The target is the GTP-binding protein HflX from Belnapia rosea, possibly a single domain of it.

Target sequence: MQAMCDPQQTLQHNPMVEDLLVLPYAKQGLIGEVYESAWVLSEEHDETGRVLRVRGLPGAITRLQRSLAAH

Starting minibinder sequence: SLRRRMLRFLSRLFAGGLSESEASRELETLIREMREAIRRSRRKAEAVRREALILRVVVRTARAHGFKRLARKYRRELREVEREAEALANQ

Predicted complex (target, then binder):
């Protein structure tokens, strides 16, 4: 008898992670996507940009990082 | 404050406002000060986790700008800090 790994069970082993996301002045328009895609734990900003401490699923965090890097 | 100085550093690094040598010198000072603050902290696990998050952003951003020496150096530091954070979480 062969045991099969449930894909849903595999996703349950990837707990939410924390990260810092840097939104420089030029990318302020992406802030809505950050708030929609992750839990924003804190926000710091000044004239140069924002740094957001976030918590979310690894895939969501990776997608946000790619959006920030592409723009 | 150390927190505000770190924010300005990260913002400038991400935006490309620093050369690799400038980034290296500024980060060395900030990391030293952060490690000193962690030594005195009564909430070491949280402080070390925050350090790991900062280093992760630094390494990611340094790589994106082609700062290979900076990224390599602080990736080693990041691994050590992550091990420390994991050890503290198991206490």
């Amino acid at each position: 008898m062969q045991a099969m790994c449930d894909p849903q069970q595999t996703l349950q082993h990837n707990p939410m992670v924390e990260d810092l996301l840097v939104l420089p002045y030029a990318k302020q328009g992406l802030i809505g996507e950050v708030y929609e895609s992750a839990w924003v734990l804190s926000e710091e900003h000044d004239e140069t940009g924002r740094v957001l401490r976030v918590r979310g699923l690894p895939g969501a965090i990776t997608r946000l990082q790619r959006s920030l890097a592409a723009h | 404050s150390l927190r505000r100085r770190m924010l300005r550093f990260l913002s400038r690094l991400f935006a490309g406002g620093l050369s690799e040598s400038e980034a290296s010198r500024e980060l060395e000072t900030l990391i030293r000060e952060m490690r000193e603050a962690i030594r005195r902290s009564r909430r070491k696990a949280e402080a070390v986790r925050r350090e790991a998050l900062i280093l992760r952003v630094v390494v990611r951003t340094a790589r994106a700008h082609g700062f290979k020496r900076l990224a390599r150096k602080y990736r080693r530091e990041l691994r050590e800090v992550e091990r420390e954070a994991e050890a503290l979480a198991n206490q």

All structures and effects described here are model predictions, and none has been tested by experiment.

Step 1 was Leu7Arg, in the binder's first helix, where the leucine packed against the target's His45 and Val51. Relative to the starting design, the mutation was predicted to be detrimental to binding, and it was dropped. The variant had no reliable bound structure. A long, charged side chain was probably a poor substitute for leucine against the nonpolar Val51.

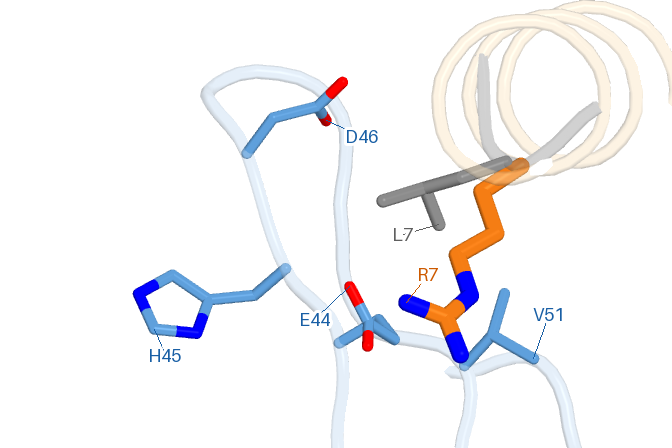
Leu7Arg laid onto the earlier design's pose near target Glu44, His45, Asp46 and Val51, with the old side chain gray, the new one orange and target residues blue. These views use one predicted model apiece and draw its polar contacts as dashes; the text goes by what most predictions agree on, which may be fewer bonds.

Step 2, Leu7His, replaced the same leucine beside the target's His45 and Val51. In the modelling it appeared to compromise binding, and leucine stayed. Again the binder could not be placed with confidence. Histidine is usually uncharged, but its flat, polar ring may have matched this surface less well than an aliphatic side chain.

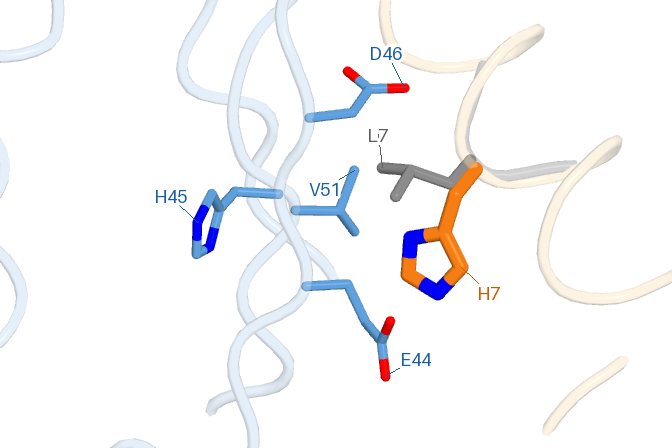
Leu7His laid onto the earlier design's pose near target Glu44, His45, Asp46 and Val51.

Step 3 was Arg60Glu, in the binder's third helix. The arginine formed a salt bridge with the target's Asp19, hydrogen-bonded to the Leu20 backbone and rested against Gln65. Predicted binding went down, so arginine was retained. No dependable complex emerged. Glutamate would face Asp19 with a like charge and could not donate the hydrogen bond, which plausibly explained the decline.

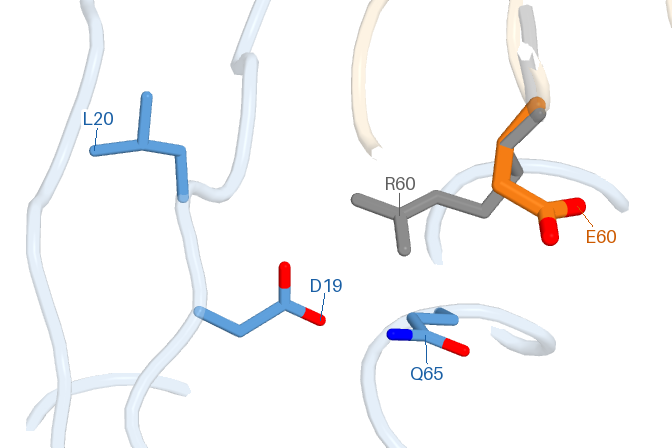
Arg60Glu laid onto the earlier design's pose near target Asp19, Leu20 and Gln65.

Step 4, Ala15Asp, changed a first-helix alanine that had no consistent contact with the target. It was a predicted loss for binding and was discarded. The binding mode became uncertain. No lost contact accounted for this, although a carboxylate may have been unwelcome near the target's nonpolar Pro24.

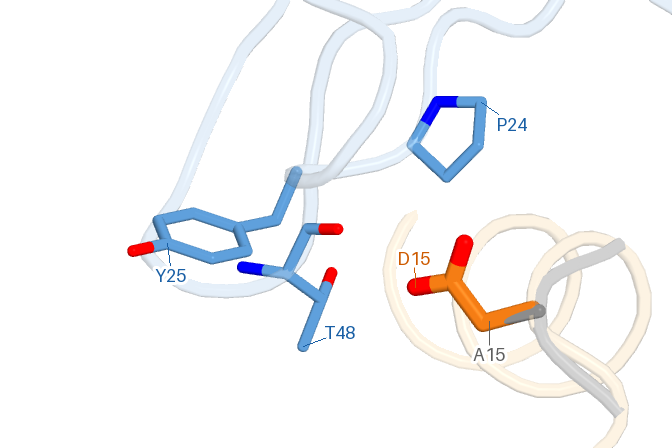
Ala15Asp laid onto the earlier design's pose near target Pro24, Tyr25 and Thr48.

Step 5 was Leu10Asn, at a first-helix leucine that only grazed the target's Val22. The model rated it as likely to be detrimental to binding, and it was not kept. The complex could not be modelled reliably. Asparagine is polar and less suited to helices than leucine, so the cost may have fallen on the binder's own structure.

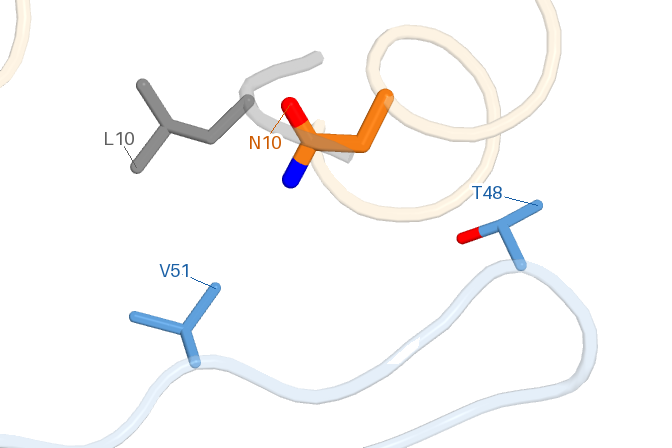
Leu10Asn laid onto the earlier design's pose near target Thr48 and Val51.

Step 6, Leu53Met, altered a third-helix leucine lying against the target's Glu18, Asp19, Leu20 and Arg53. It appeared to weaken predicted binding, leaving the starting design in place. The variant found no convincing position on the target. Since methionine is also hydrophobic, leucine's particular branched shape probably mattered.

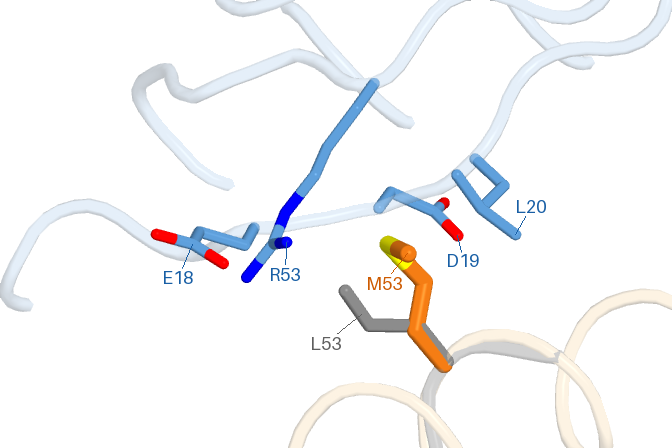
Leu53Met laid onto the earlier design's pose near target Glu18, Asp19, Leu20 and Arg53.

Step 7 was Ala64Glu, further along the third helix, where the alanine made no regular target contact. Predicted binding moved upward, and this variant became the best design so far. The glutamate just brushed the target's Ala69, while the binder's Ile54 lost its packing with target Leu20. These changes did not explain the improvement.

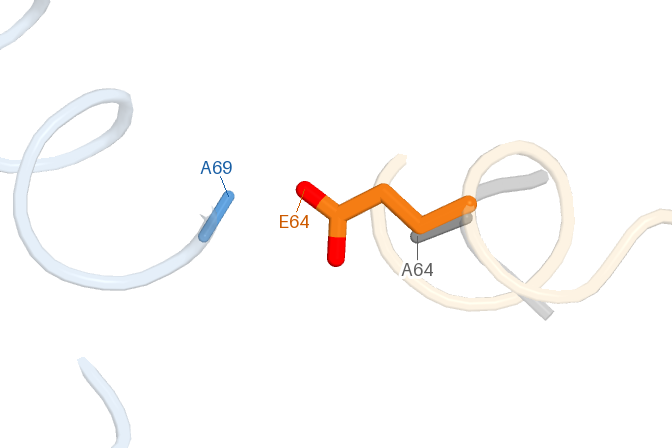
Ala64Glu beside target Ala69.

Step 8, Phe14Tyr, changed a first-helix phenylalanine that packed against the target's Val22, Pro24 and Leu68. Compared with the Ala64Glu design, it was a computed loss for binding and was set aside. No trustworthy bound arrangement was found. The added hydroxyl probably brought unwanted bulk and polarity to a hydrophobic patch.

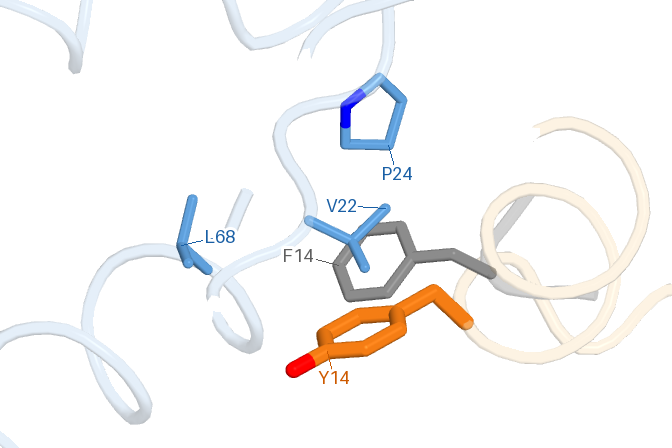
Phe14Tyr with target Val22, Pro24 and Leu68.

Step 9 was Gly17Glu, at a glycine in the loop after the binder's first helix that had no lasting target contact. Relative to the best design so far, it was predicted to harm binding, and glycine stayed. The binder's placement was uncertain, and the contacts offered no explanation. The loop may have needed a backbone conformation that glycine adopts more easily.

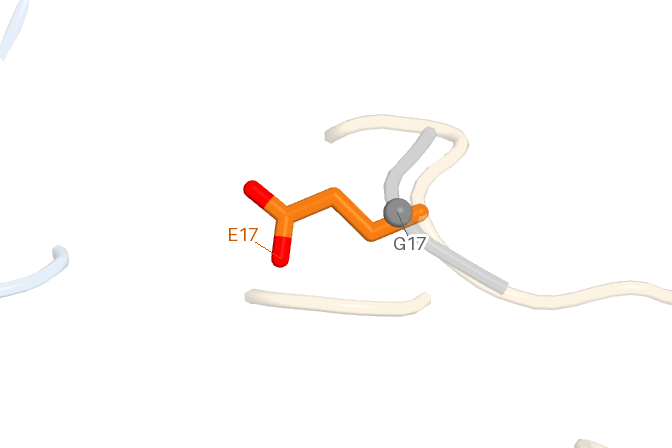
Gly17Glu, with no target residue close enough to be drawn.

Step 10, Phe14Val, returned to the phenylalanine on the target's Val22, Pro24 and Leu68. In the modelling it appeared to boost binding greatly, and it was carried forward with Ala64Glu. Valine kept Val22 and Pro24 but no longer reached Leu68. New packing appeared nearby, with binder Arg8 on target Thr48, binder Leu10 on Val22 and binder Ala15 on Pro24. The smaller hydrophobic side chain probably let the whole helix settle closer, a reading also consistent with the result for the bulkier tyrosine.

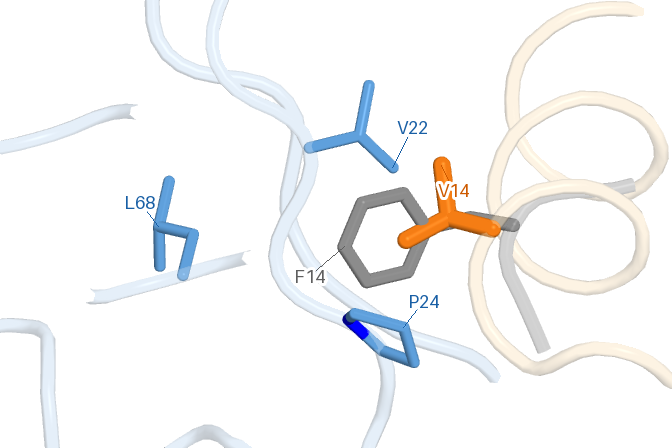
Phe14Val with target Val22, Pro24 and Leu68.

Step 11 was Met34Glu, in the binder's second helix, at a methionine without steady contact with the target. Predicted binding fell sharply, and the mutation was rejected. The model gave no reliable complex. The interface did not explain this, but if methionine helped pack the helices together, a charge in its place could have disturbed the fold.

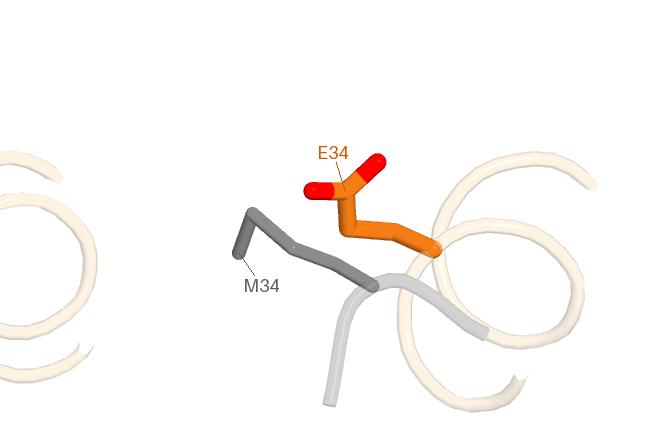
Met34Glu laid onto the earlier design's pose, with no target residue close enough to be drawn.

Step 12 applied Leu7Arg to the design carrying Val14 and Glu64, in which the leucine touched the target's Glu44, His45 and Val51. It was a large predicted loss for binding and was not adopted. As in step 1, the bound structure was unresolved. The nearby acidic target residues apparently could not compensate for replacing compact, nonpolar packing with a long, charged group.

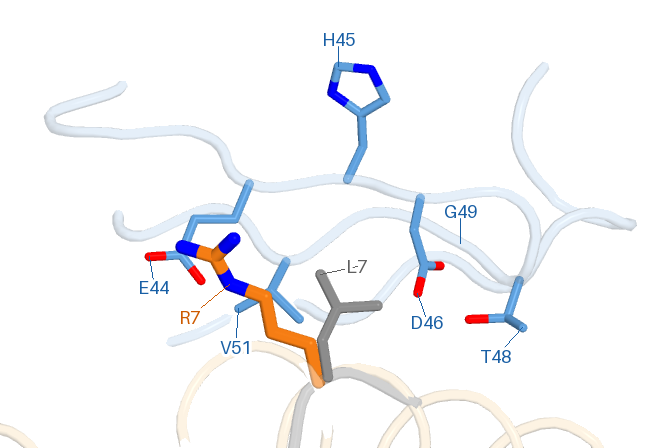
Leu7Arg laid onto the earlier design's pose near target Glu44, His45, Asp46, Thr48, Gly49 and Val51.

Step 13 was Leu53Tyr, at the binder leucine that now lay against the target's Glu18, Asp19 and Arg53. Against the best design so far, it was predicted to be highly detrimental to binding, so leucine remained. The variant could not be positioned with confidence. A large, rigid ring probably did not fit against this target strand, in keeping with the shape preference that methionine had suggested.

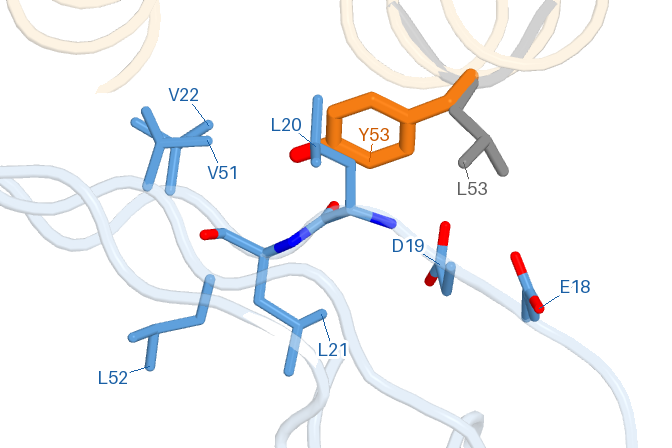
Leu53Tyr laid onto the earlier design's pose near target Glu18, Asp19, Leu20, Val22 and Val51.

Step 14, Leu7Phe, again replaced the leucine on the target's Glu44, His45 and Val51. It appeared to compromise predicted binding severely and was dropped. Phenylalanine held on to Glu44 and Val51 but lost His45. The binder's Arg4 gained a salt bridge with target Glu47, while binder Ser11 and Ala15 came away from target Thr48 and Pro24, respectively. The ring may have propped the helix away from the surface, suggesting that position 7 needed a compact shape as well as hydrophobicity.

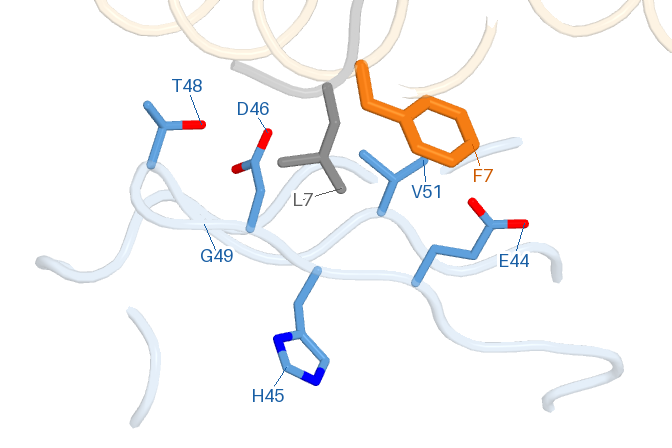
Leu7Phe with target Glu44, His45, Asp46, Thr48, Gly49 and Val51.

Step 15 was Ser11Ile, at a first-helix serine that rested on the target's Thr48. Predicted binding rose, and the mutation joined Phe14Val and Ala64Glu in the best design so far. Isoleucine kept Thr48 and also reached the target's Val22, Pro24, Gly49 and Val51, although binder Arg8 lost Thr48 and binder Leu10 lost Val22. It probably filled a largely nonpolar space that the small, polar serine had left open, bridging the patches beneath binder positions 7 and 14.

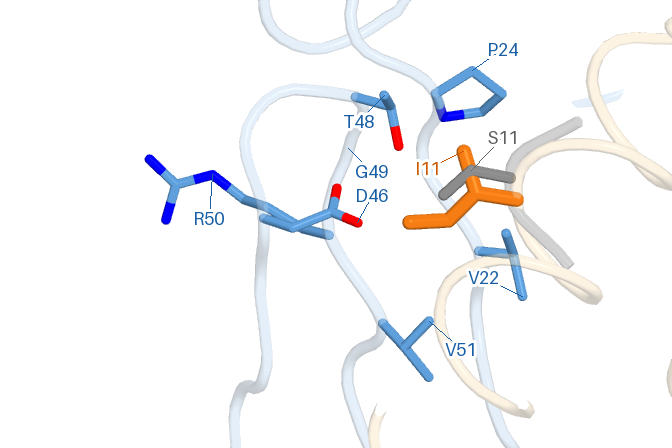
Ser11Ile with target Val22, Pro24, Thr48, Gly49 and Val51.

Step 16, Leu53Ile, exchanged the leucine on the target's Glu18, Asp19 and Arg53 for its isomer. It was a computed loss for binding and was not carried forward. Isoleucine touched Glu18, Asp19 and Leu20, but not Arg53. The salt bridge from binder Glu46 to target Arg53 also disappeared, as did the packing of binder Leu7 on His45 and binder Val57 on Val22. Branching closer to the backbone may have shifted the binder. With methionine and tyrosine also disfavored, this site seemed specific for leucine's shape.

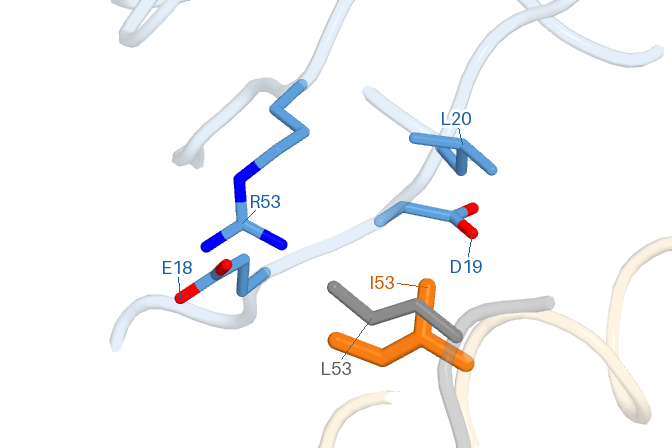
Leu53Ile with target Glu18, Asp19, Leu20 and Arg53.

Step 17 was Arg50Ala, at a third-helix arginine that formed a salt bridge with the target's Glu44. Relative to the best design so far, it was predicted to be about neutral for binding, and arginine was kept. Alanine made only glancing contact with target Arg53, and the bridge from binder Glu46 to Arg53 was lost along with the one to Glu44. These charge pairs probably contributed little overall, as is common where water competes for the charges.

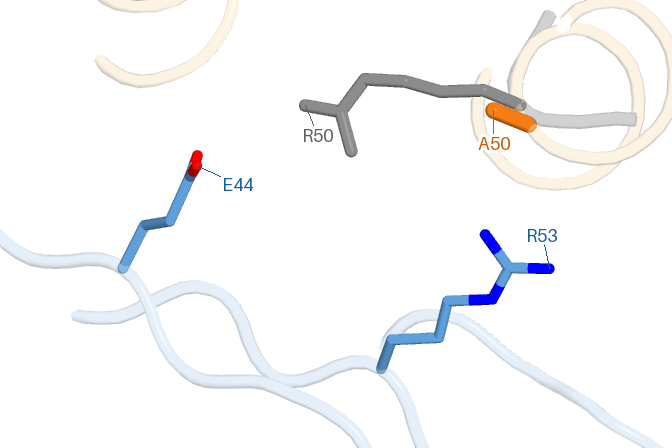
Arg50Ala with target Glu44 and Arg53.

Step 18, Leu7Ile, changed the leucine that by then packed against the target's Glu44, His45, Asp46 and Val51. It appeared roughly neutral in the modelling, so leucine stayed. Isoleucine retained only Glu44 and Val51. Phenylalanine had kept those same partners and fared far worse, so the tolerance probably came from isoleucine's leucine-like size and aliphatic character, which arginine and histidine also lacked.

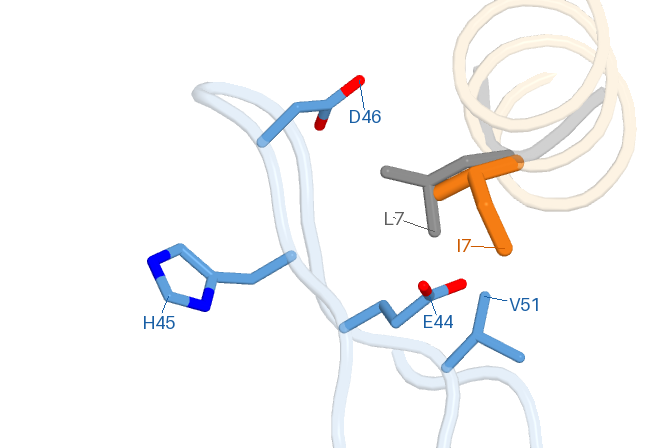
Leu7Ile with target Glu44, His45, Asp46 and Val51.

Step 19 was Leu18Met, at a binder loop residue with no sustained target contact. Predicted binding showed no clear movement either way, and the mutation was not kept. Methionine likewise stayed clear of the target, and a conservative swap away from the interface presumably changed little.

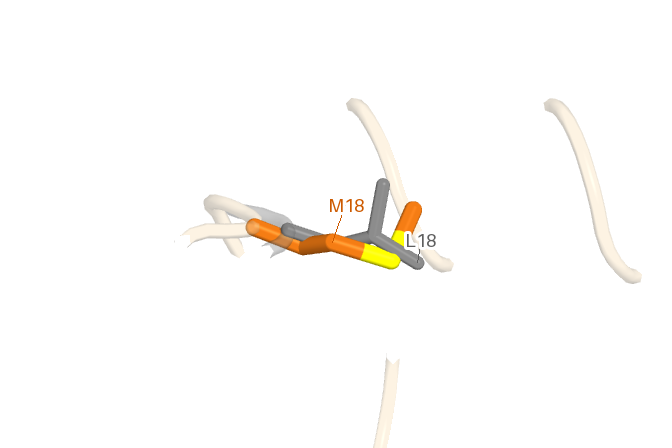
Leu18Met, with no target residue close enough to be drawn.

The best design overall was the one from step 15, Ser11Ile+Phe14Val+Ala64Glu. It was predicted to bind far better than the starting design, and its interface was modelled with confidence.

Final sequence: SLRRRMLRFLIRLVAGGLSESEASRELETLIREMREAIRRSRRKAEAVRREALILRVVVRTAREHGFKRLARKYRRELREVEREAEALANQ

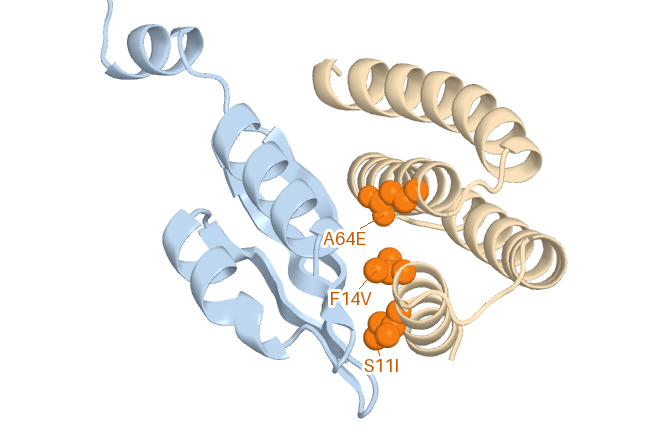
The whole final complex, with the target pale blue, the binder pale orange and the side chains that differ from the start shown as orange spheres.

The predictions favored a binder whose first helix laid compact aliphatic side chains across the target's Val22, Pro24 and Val51. That meant leucine or isoleucine at position 7, isoleucine at 11 and valine at 14, with Ala15 against Pro24. On the third helix, they favored Leu53 against the target's Glu18, Asp19 and Arg53, and Arg60 pairing with target Asp19 and the Leu20 backbone. Glu64 was preferred to alanine for reasons that remained unclear, and the salt bridge from binder Arg50 seemed dispensable. The binder's Arg3 paired with target Glu44, and its Val57 packed on target Leu20 and Val22, but neither was varied.

The predictions argued against rings or arginine at binder position 7, aromatic bulk at 14, even conservative replacements at 53, and acidic residues at 15 or 60. They also favored keeping the binder's Leu10, Gly17 and Met34, which had little or no target contact but may have supported the fold that presented the binding helices.